User: The target is a MoaD/ThiS family protein from Maricaulis sp.

Target sequence: MALQIRFFAALRDEMGRAEDVLDAALADKVTDIIAHFKSADEKGWVLAEPFVRIIVNGTVATPQTPVTDGDEIAFCPPFSGG

Starting minibinder: NPPYPSDVEQMYQFVERKVIEEGVTDEEIDEVADEFAKEWLRRVFGDDDPDFVRVIKKLIANMIKAILKELKAQ

Here is the predicted structure of the unmutated complex.
């Protein structure tokens, strides 16, 4: 039972890795995933920043978006490149 | 009021323009989404990380499906 976590571009650099895995039983929503990384990782707070874009299973998501076993959750910088 | 930040809306508009100009069919969605994802990521991030392409490809494929559904409803 796993959630597949992806960190892209600047977020990959900040987190020091491109991916991780989280036990799906530990999270009901994206915000639970963010809380996990805030507690487990020195730079996890960056995932809570409002500029971060979240994609769940090919759809733009928010911290309140539900997640379930087998979902892929990607954290990305803004798409404008700005 | 738009449900998305402006950068997400700009991505949608980019995809919509390409779909209309190229005349994308339901059969072509995955192939076209791959091409759009690579072009978008290269243009915006200067990046073609295969995993990033794959994630954005799925997002763009879903956008194309929504656009085609909307065009058929008009």
């Amino acid at each position: 039972m796993a959630l597949q976590i992806r960190f892209f571009a600047a977020l990959r650099d900040e987190m020091g890795r491109a991916e991780d895995v989280l036990d799906a039983a530990l999270a009901d929503k994206v915000t639970d995933i963010i809380a996990h990384f805030k507690s487990a990782d020195e730079k996890g707070w960056v995932l809570a920043e409002p500029f971060v874009r979240i994609i769940v299973n090919g759809t733009v998501a928010t911290p309140q978006t539900p997640v379930t076993d087998g979902d892929e959750i990607a954290f990305c910088p803004p798409f404008s490149g700005g | 009021n738009p449900p998305y930040p402006s950068d997400v809306e700009q991505m949608y508009q980019f995809v919509e323009r390409k779909v209309i100009e190229e005349g994308v069919t339901d059969e072509e969605i995955d192939e076209v989404a791959d091409e759009f994802a690579k072009e978008w990521l290269r243009r915006v991030f200067g990046d073609d990380d295969p995993d990033f392409v794959r994630v954005i490809k799925k997002l763009i494929a879903n956008m194309i499906k929504a656009i085609l559904k909307e065009l058929k409803a008009q």

Reply: Every structure and binding effect here is a computed prediction, not a measurement.

User: Binder Lys58 rests against target Asn57 and Gly58, while binder Lys69 has no stable contact. Is K58R+K69A predicted to be harmful or helpful?

Reply: Neither, apparently. Arg58 adds a hydrogen bond to the target's Asn57 backbone, and Ala69 stays uninvolved. Only improvements carry forward, so the starting design remains the incumbent.

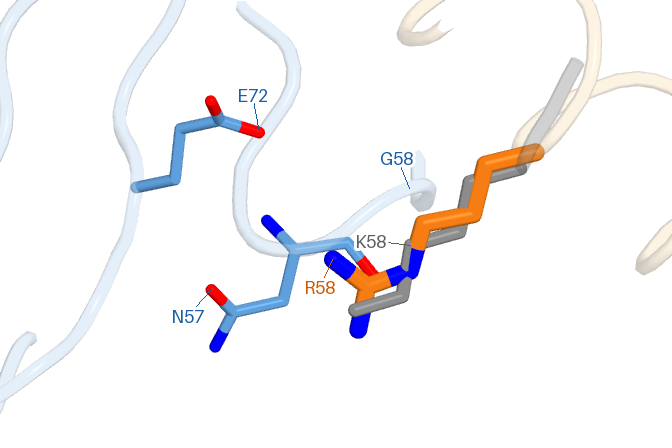
K58R beside target Asn57 and Gly58, with the old side chain gray, the new one orange and target residues blue. Dashes in these pictures mark polar contacts in a single prediction; a bond that most other predictions lack is treated as absent in the text.

User: Binder Trp40 and Ile56, on helices 2 and 3, both touch target Phe79. Is W40F+I56M expected to keep, gain or lose binding?

Reply: Likely to gain binding, making this the incumbent. Both replacements still touch Phe79, and binder Phe45 now reaches target Pro78. A smaller ring and a flexible methionine may together fit this target loop better.

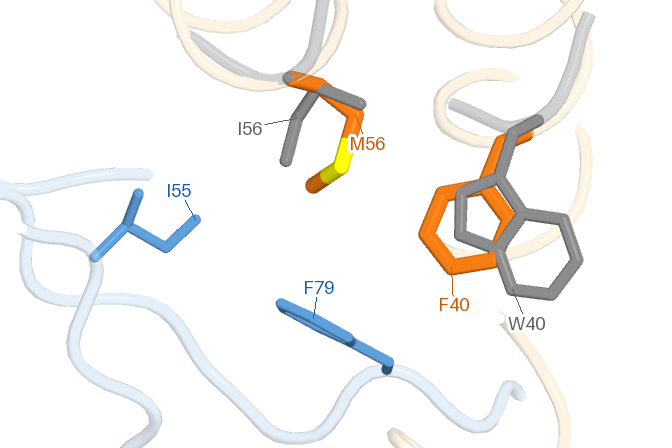
I56M and W40F with target Ile55 and Phe79.

User: Binder Val44 touches target Phe79, and binder Asp47 forms a salt bridge with target Arg12. What happens to binding with V44L+D47K?

Reply: It likely goes down. Leu44 adds target Ser80, but Lys47 has no stable partner, and binder Phe45 leaves target Pro78. Losing the charge pair plausibly contributes.

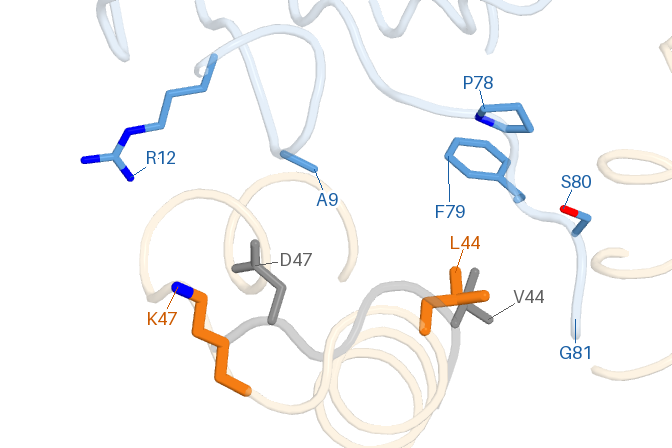
V44L and D47K with target Arg12, Phe79 and Ser80.

User: Binder Met11 touches target Phe79, Phe52 meets target Phe8 and Cys76, and Lys58 meets target Asn57 and Gly58. What's M11L+F52W+K58Q likely to do to binding?

Reply: Likely diminish it. Leu11 keeps its contact, Trp52 trades target Cys76 for Ala9 and Pro77, and Gln58 only grazes the target. Binder helix 2 also loses some packing, perhaps displaced by the larger ring.

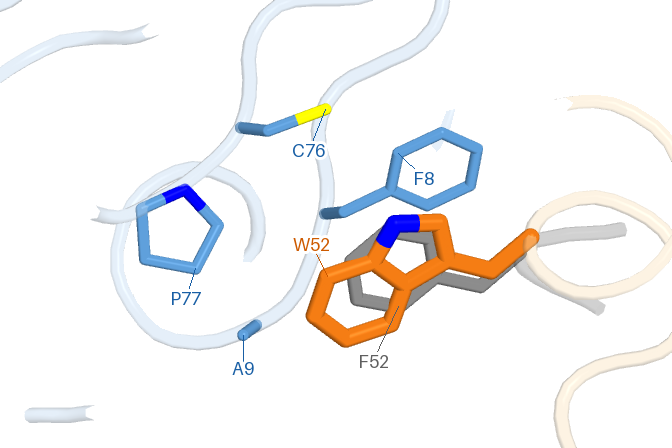
F52W with target Phe8, Ala9, Cys76 and Pro77.

User: In the binder's loops, Tyr4 touches target Val60 and Asp49 pairs with target Arg12. What is your verdict on Y4M+D49R: help, hindrance or neither?

Reply: A large predicted hindrance. Met4 disengages, and binder Asp51 leaves target Phe8. Arg49 puts a positive charge beside Arg12, probably turning attraction into repulsion.

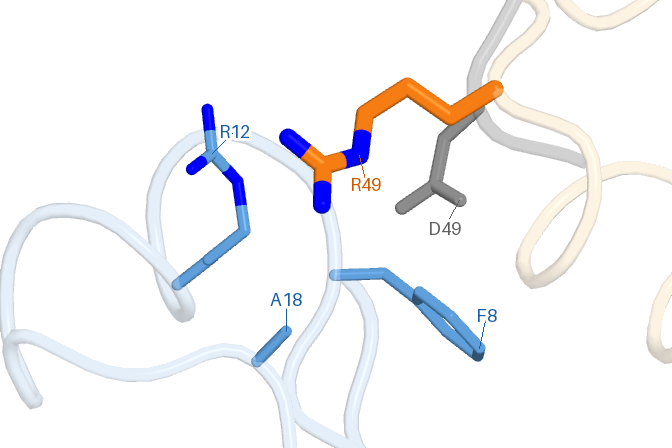
D49R with target Phe8 and Arg12.

User: Binder Asp7 pairs with target Arg53 and hydrogen-bonds to the target's Phe79 backbone, while Phe52 touches target Phe8 and Cys76. Is D7I+F52W harmful or helpful?

Reply: Very harmful, the prediction suggests, and no reliable binding arrangement emerges. Isoleucine can make neither polar interaction, which may explain why this fares worse than the earlier Trp52 variant.

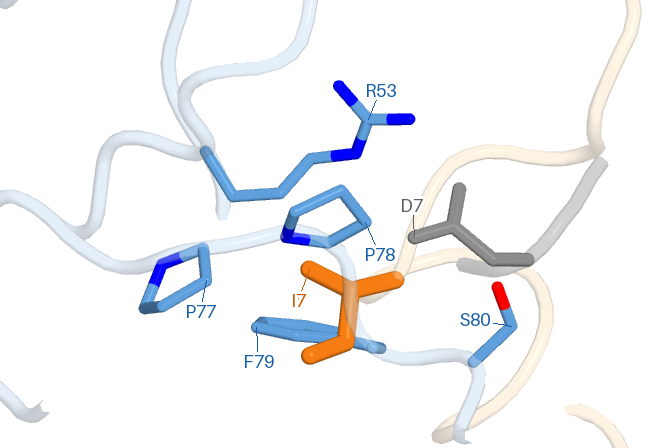
D7I laid onto the incumbent's pose, near target Arg53 and Phe79.

User: Binder Arg54 pairs with target Glu72, near target Arg6, and Lys58 lies against target Asn57 and Gly58. Should R54Q+K58E keep, gain or lose binding?

Reply: Likely to lose binding. Gln54 makes no lasting contact, and Glu58 sits near Glu72. That target acid probably prefers a positive neighbour to another acid.

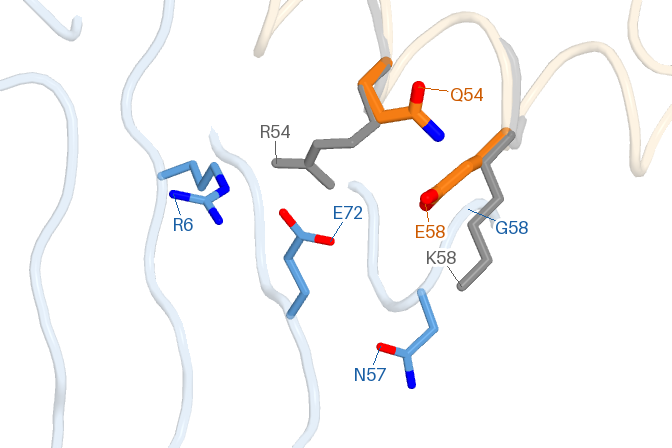
K58E and R54Q with target Arg6, Asn57 and Glu72.

User: Binder Phe45 covers target Pro77, Pro78 and Phe79, while Lys58 meets target Asn57 and Gly58. What happens to binding with F45L+K58G?

Reply: It likely stays put, so the incumbent stands. Leu45 keeps only Phe79 and the new glycine just brushes the target, while binder Phe52 picks up Pro77. Neither original side chain seems essential.

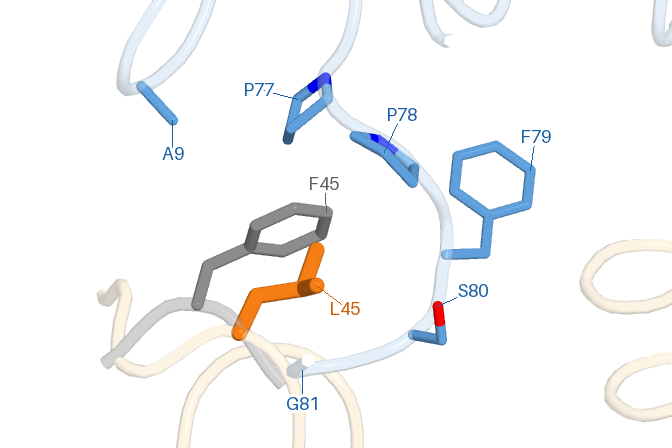
F45L with target Pro77, Pro78 and Phe79.

User: Binder Asp47 pairs with target Arg12, and Asn62 hydrogen-bonds to the target's Gly58 backbone. What's D47Q+N62S likely to do to binding?

Reply: Likely diminish it. Gln47 touches target Ala9 instead, and Ser62 seems too short to keep the hydrogen bond. Either lost polar link could be responsible.

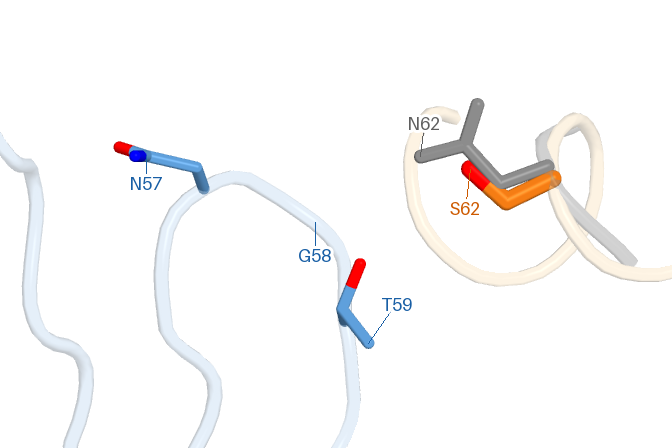
N62S with target Asn57, Gly58 and Thr59.

User: Binder Leu59 sits against target Ile55, Gly58, Thr59, Val60 and Phe79, and Asp47 pairs with target Arg12. Is D47G+L59M a help, a hindrance or neither?

Reply: A predicted hindrance. Gly47 gives up the salt bridge, Met59 loses target Thr59, and binder Phe45 leaves target Pro78. Every round replacing Asp47 so far has suffered, suggesting its charge matters, though none isolates it.

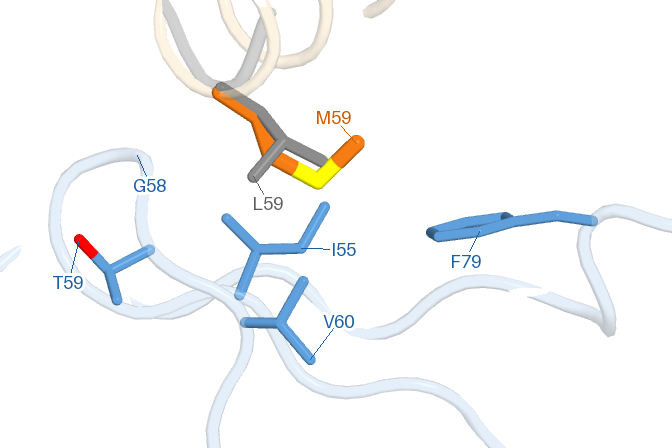
L59M with target Ile55, Thr59, Val60 and Phe79.

User: Binder Asp49 pairs with target Arg12, and Asn62 bonds to target Gly58. Is D49Q+N62S harmful or helpful?

Reply: Very harmful, by prediction, with the binder's placement left uncertain. N62S cost less alongside D47Q, so neutralising Asp49 may be more damaging than neutralising Asp47.

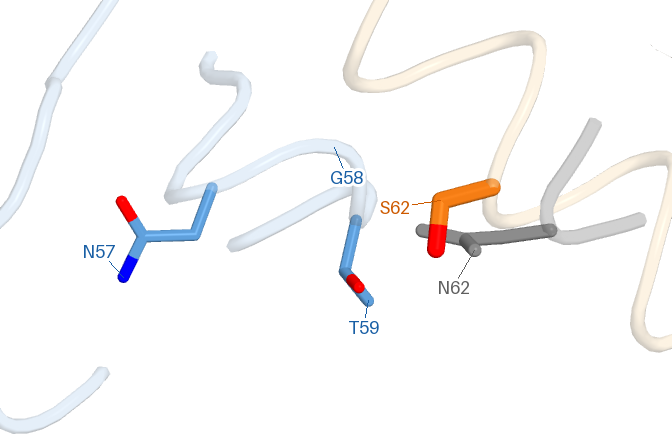
N62S laid onto the incumbent's pose, near target Asn57, Gly58 and Thr59.

User: Binder Met56 touches target Phe79, and Asp49 pairs with target Arg12. Is D49E+M56Y expected to keep, gain or lose binding?

Reply: Likely to lose a great deal. There is no dependable pose, so contacts cannot explain it. Glutamate's extra length might disturb the binder's loop, or tyrosine's hydroxyl might suit the greasy site poorly.

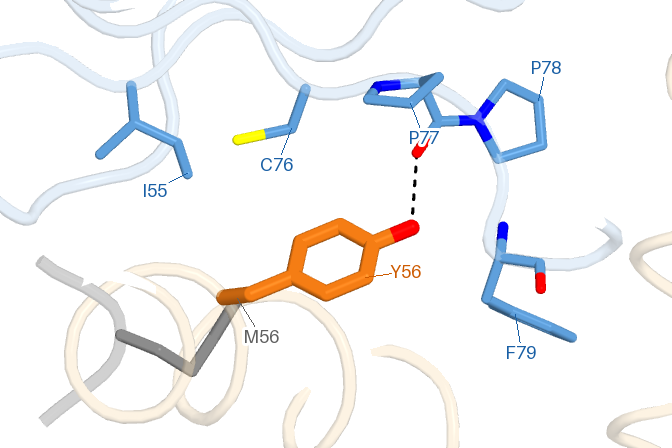
M56Y with target Ile55, Cys76 and Phe79.

User: Binder Asp7 links to target Arg53 and Phe79, and Asn62 to target Gly58. What happens to binding with D7N+N62S?

Reply: It likely goes down sharply, and the modelled complex is unreliable. Asparagine keeps aspartate's size without its charge, hinting that the salt bridge matters, although N62S may share the blame.

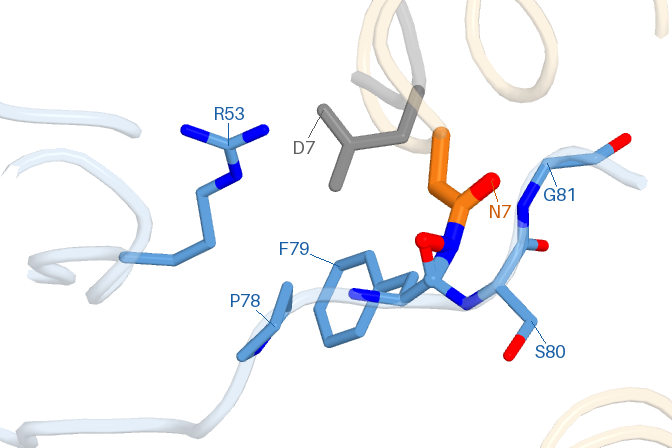
D7N with target Arg53 and Phe79.

User: Binder Tyr4 touches target Val60, and Lys58 meets target Asn57 and Gly58. What's Y4W+K58R likely to do to binding?

Reply: Likely enhance it, and this becomes the incumbent. Trp4 stays on Val60, while Arg58 hydrogen-bonds to the target's Asn57 backbone. K58R brought no gain alongside K69A, so the broader ring may be what helps, alone or with arginine.

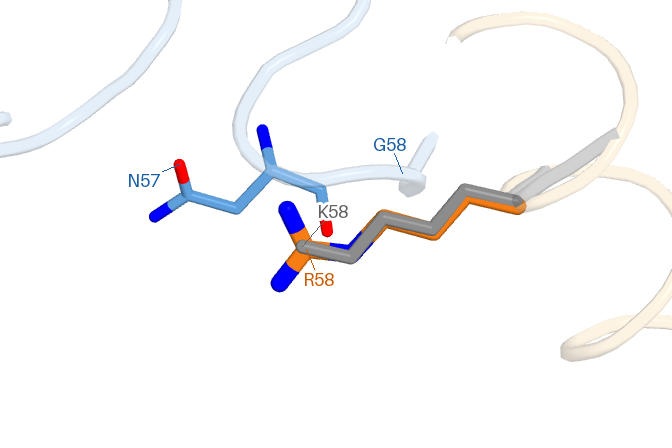
K58R with target Asn57 and Gly58.

User: Binder Val44 touches target Phe79 and Gly81, Phe52 meets target Phe8 and Cys76, and Leu59 covers the patch around target Val60. Your verdict on V44A+F52M+L59M?

Reply: A major hindrance, as modelled. Met52 keeps its partners, but Ala44 loses target Gly81, Met59 loses target Thr59 and Val60, and binder Phe40 leaves Phe79. The hydrophobic cluster probably loosens.

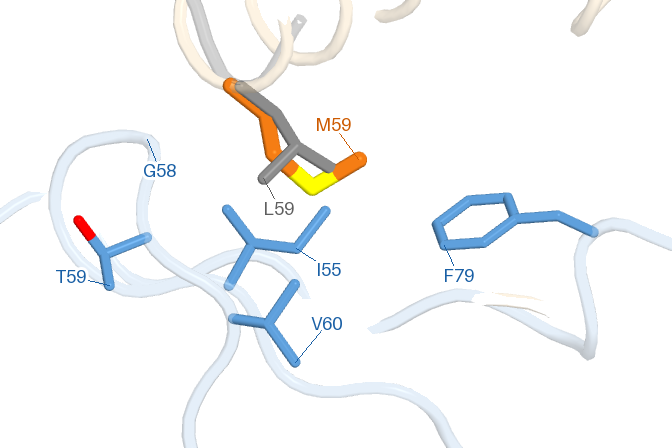
L59M with target Thr59, Val60 and Phe79.

User: Binder Asp7 engages target Arg53, Phe79 and Ser80, while Asp51 touches target Phe8 near target Glu19. Is D7Y+D51S harmful or helpful?

Reply: Very harmful, apparently, with no trustworthy pose predicted. Any relief from separating two acids seems outweighed, plausibly because bulky, neutral tyrosine cannot replace Asp7's salt bridge.

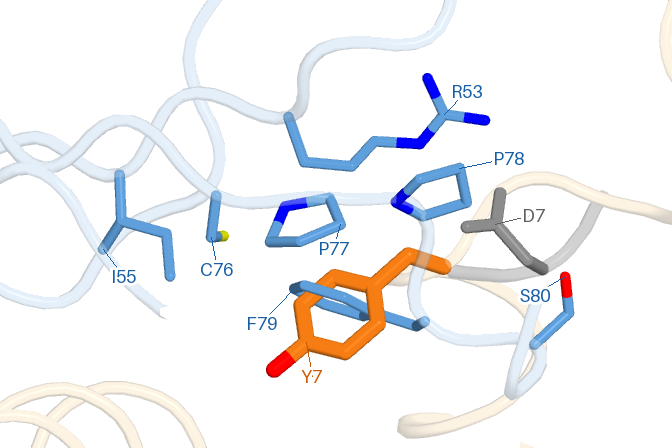
D7Y with target Arg53, Phe79 and Ser80.

User: Binder Ser6 has no stable contact, Phe45 covers target Pro77 through Phe79, and Met56 touches Phe79 too. Should S6P+F45I+M56F keep, gain or lose binding?

Reply: Likely to gain binding, giving a new incumbent. Ile45 keeps only Phe79, Phe56 adds target Ile55, and binder Phe52 reaches Pro77, though binder Asp49 loses its salt bridge. Relocating the aromatic bulk may improve the fit. Pro6 stays off the target but might steady the start of helix 1.

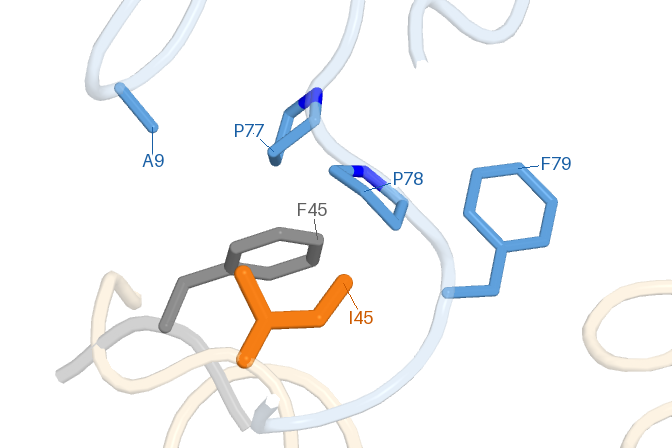
F45I with target Pro77, Pro78 and Phe79.

User: Binder Phe56 touches target Ile55 and Phe79, while Arg58 and Asn62 bond to the target backbone at Asn57 and Gly58. Is F56H+R58A+N62D a help, a hindrance or neither?

Reply: A large predicted hindrance, with no convincing placement. Histidine makes a greasy site more polar, and the other swaps remove side-chain hydrogen-bond donors, so each could contribute.

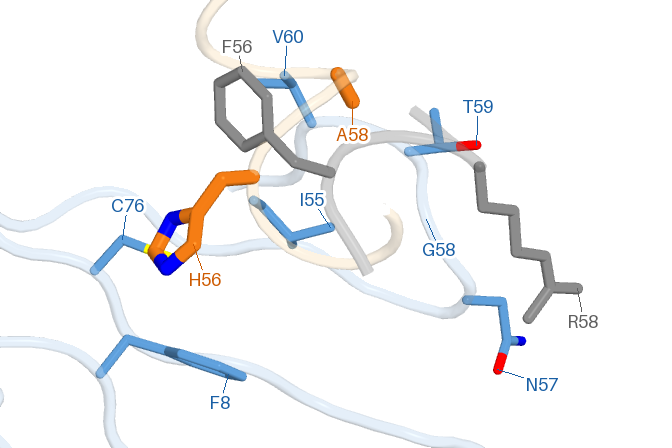
F56H and R58A with target Ile55, Asn57 and Gly58.

User: Binder Val44 touches target Ser80 and shares a backbone hydrogen bond with target Gly81, while Phe56 meets target Ile55 and Phe79. What happens to binding with V44N+F56M?

Reply: It likely stays put, and so does the incumbent. Asn44 keeps the backbone bond, Met56 loses target Ile55, and binder Ile45 shifts from target Phe79 to Pro77. Binder Asp49 regains target Arg12, perhaps offsetting the lost packing.

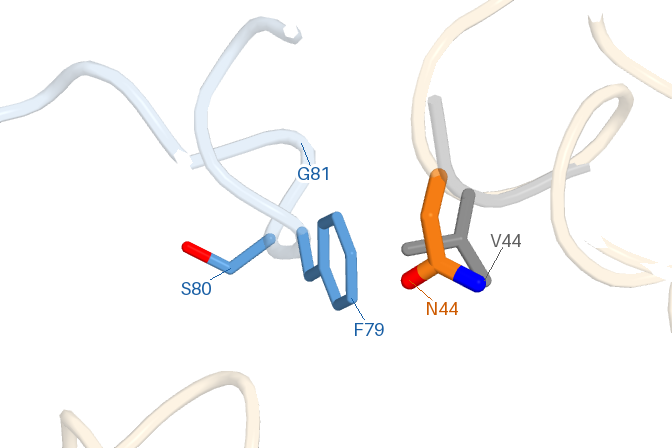
V44N with target Phe79, Ser80 and Gly81.

User: Which design comes out best overall?

Reply: The one carrying Y4W+S6P+W40F+F45I+I56F+K58R. It is predicted to bind far better than the start, with a confidently modelled interface.

Final sequence: NPPWPPDVEQMYQFVERKVIEEGVTDEEIDEVADEFAKEFLRRVIGDDDPDFVRVFKRLIANMIKAILKELKAQ

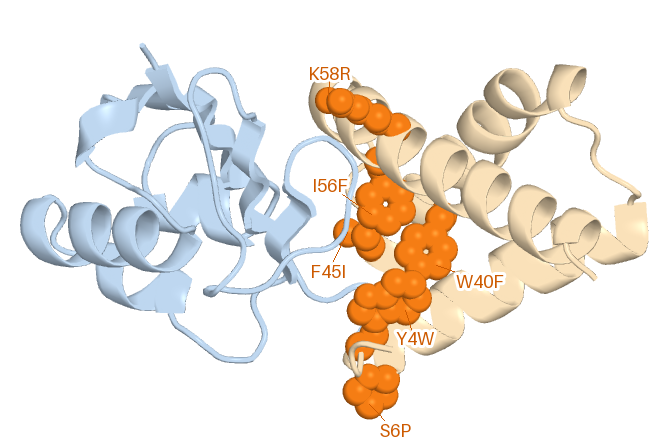
The final complex, with the target pale blue, the binder pale orange and side chains that differ from the start as orange spheres.

User: What does this target want from a binder?

Reply: The predictions favor a hydrophobic cradle around target Phe79, built from binder Val8, Met11, Phe40, Ile45, Phe56 and Leu59. Beside it, binder Phe52 and Val55 cover target Phe8, and a large aromatic at binder position 4 covers target Val60. Binder positions 45 and 56 accept several nonpolar shapes, whereas 52 and 59 appear to prefer phenylalanine and leucine.

Around that core, they favor matched charges: binder Asp7 against target Arg53, the binder's Asp47 and Asp49 loop near target Arg12, and binder Arg54 against target Glu72. Binder Arg58 and Asn62 supply hydrogen bonds to the target backbone, though position 58 is more forgiving.

They argue against replacing those aspartates, placing like charges beside target Arg12 or Glu72, putting polar rings at binder position 56, or thinning several core contacts at once. Because the swaps come in groups, each single-position preference remains an inference.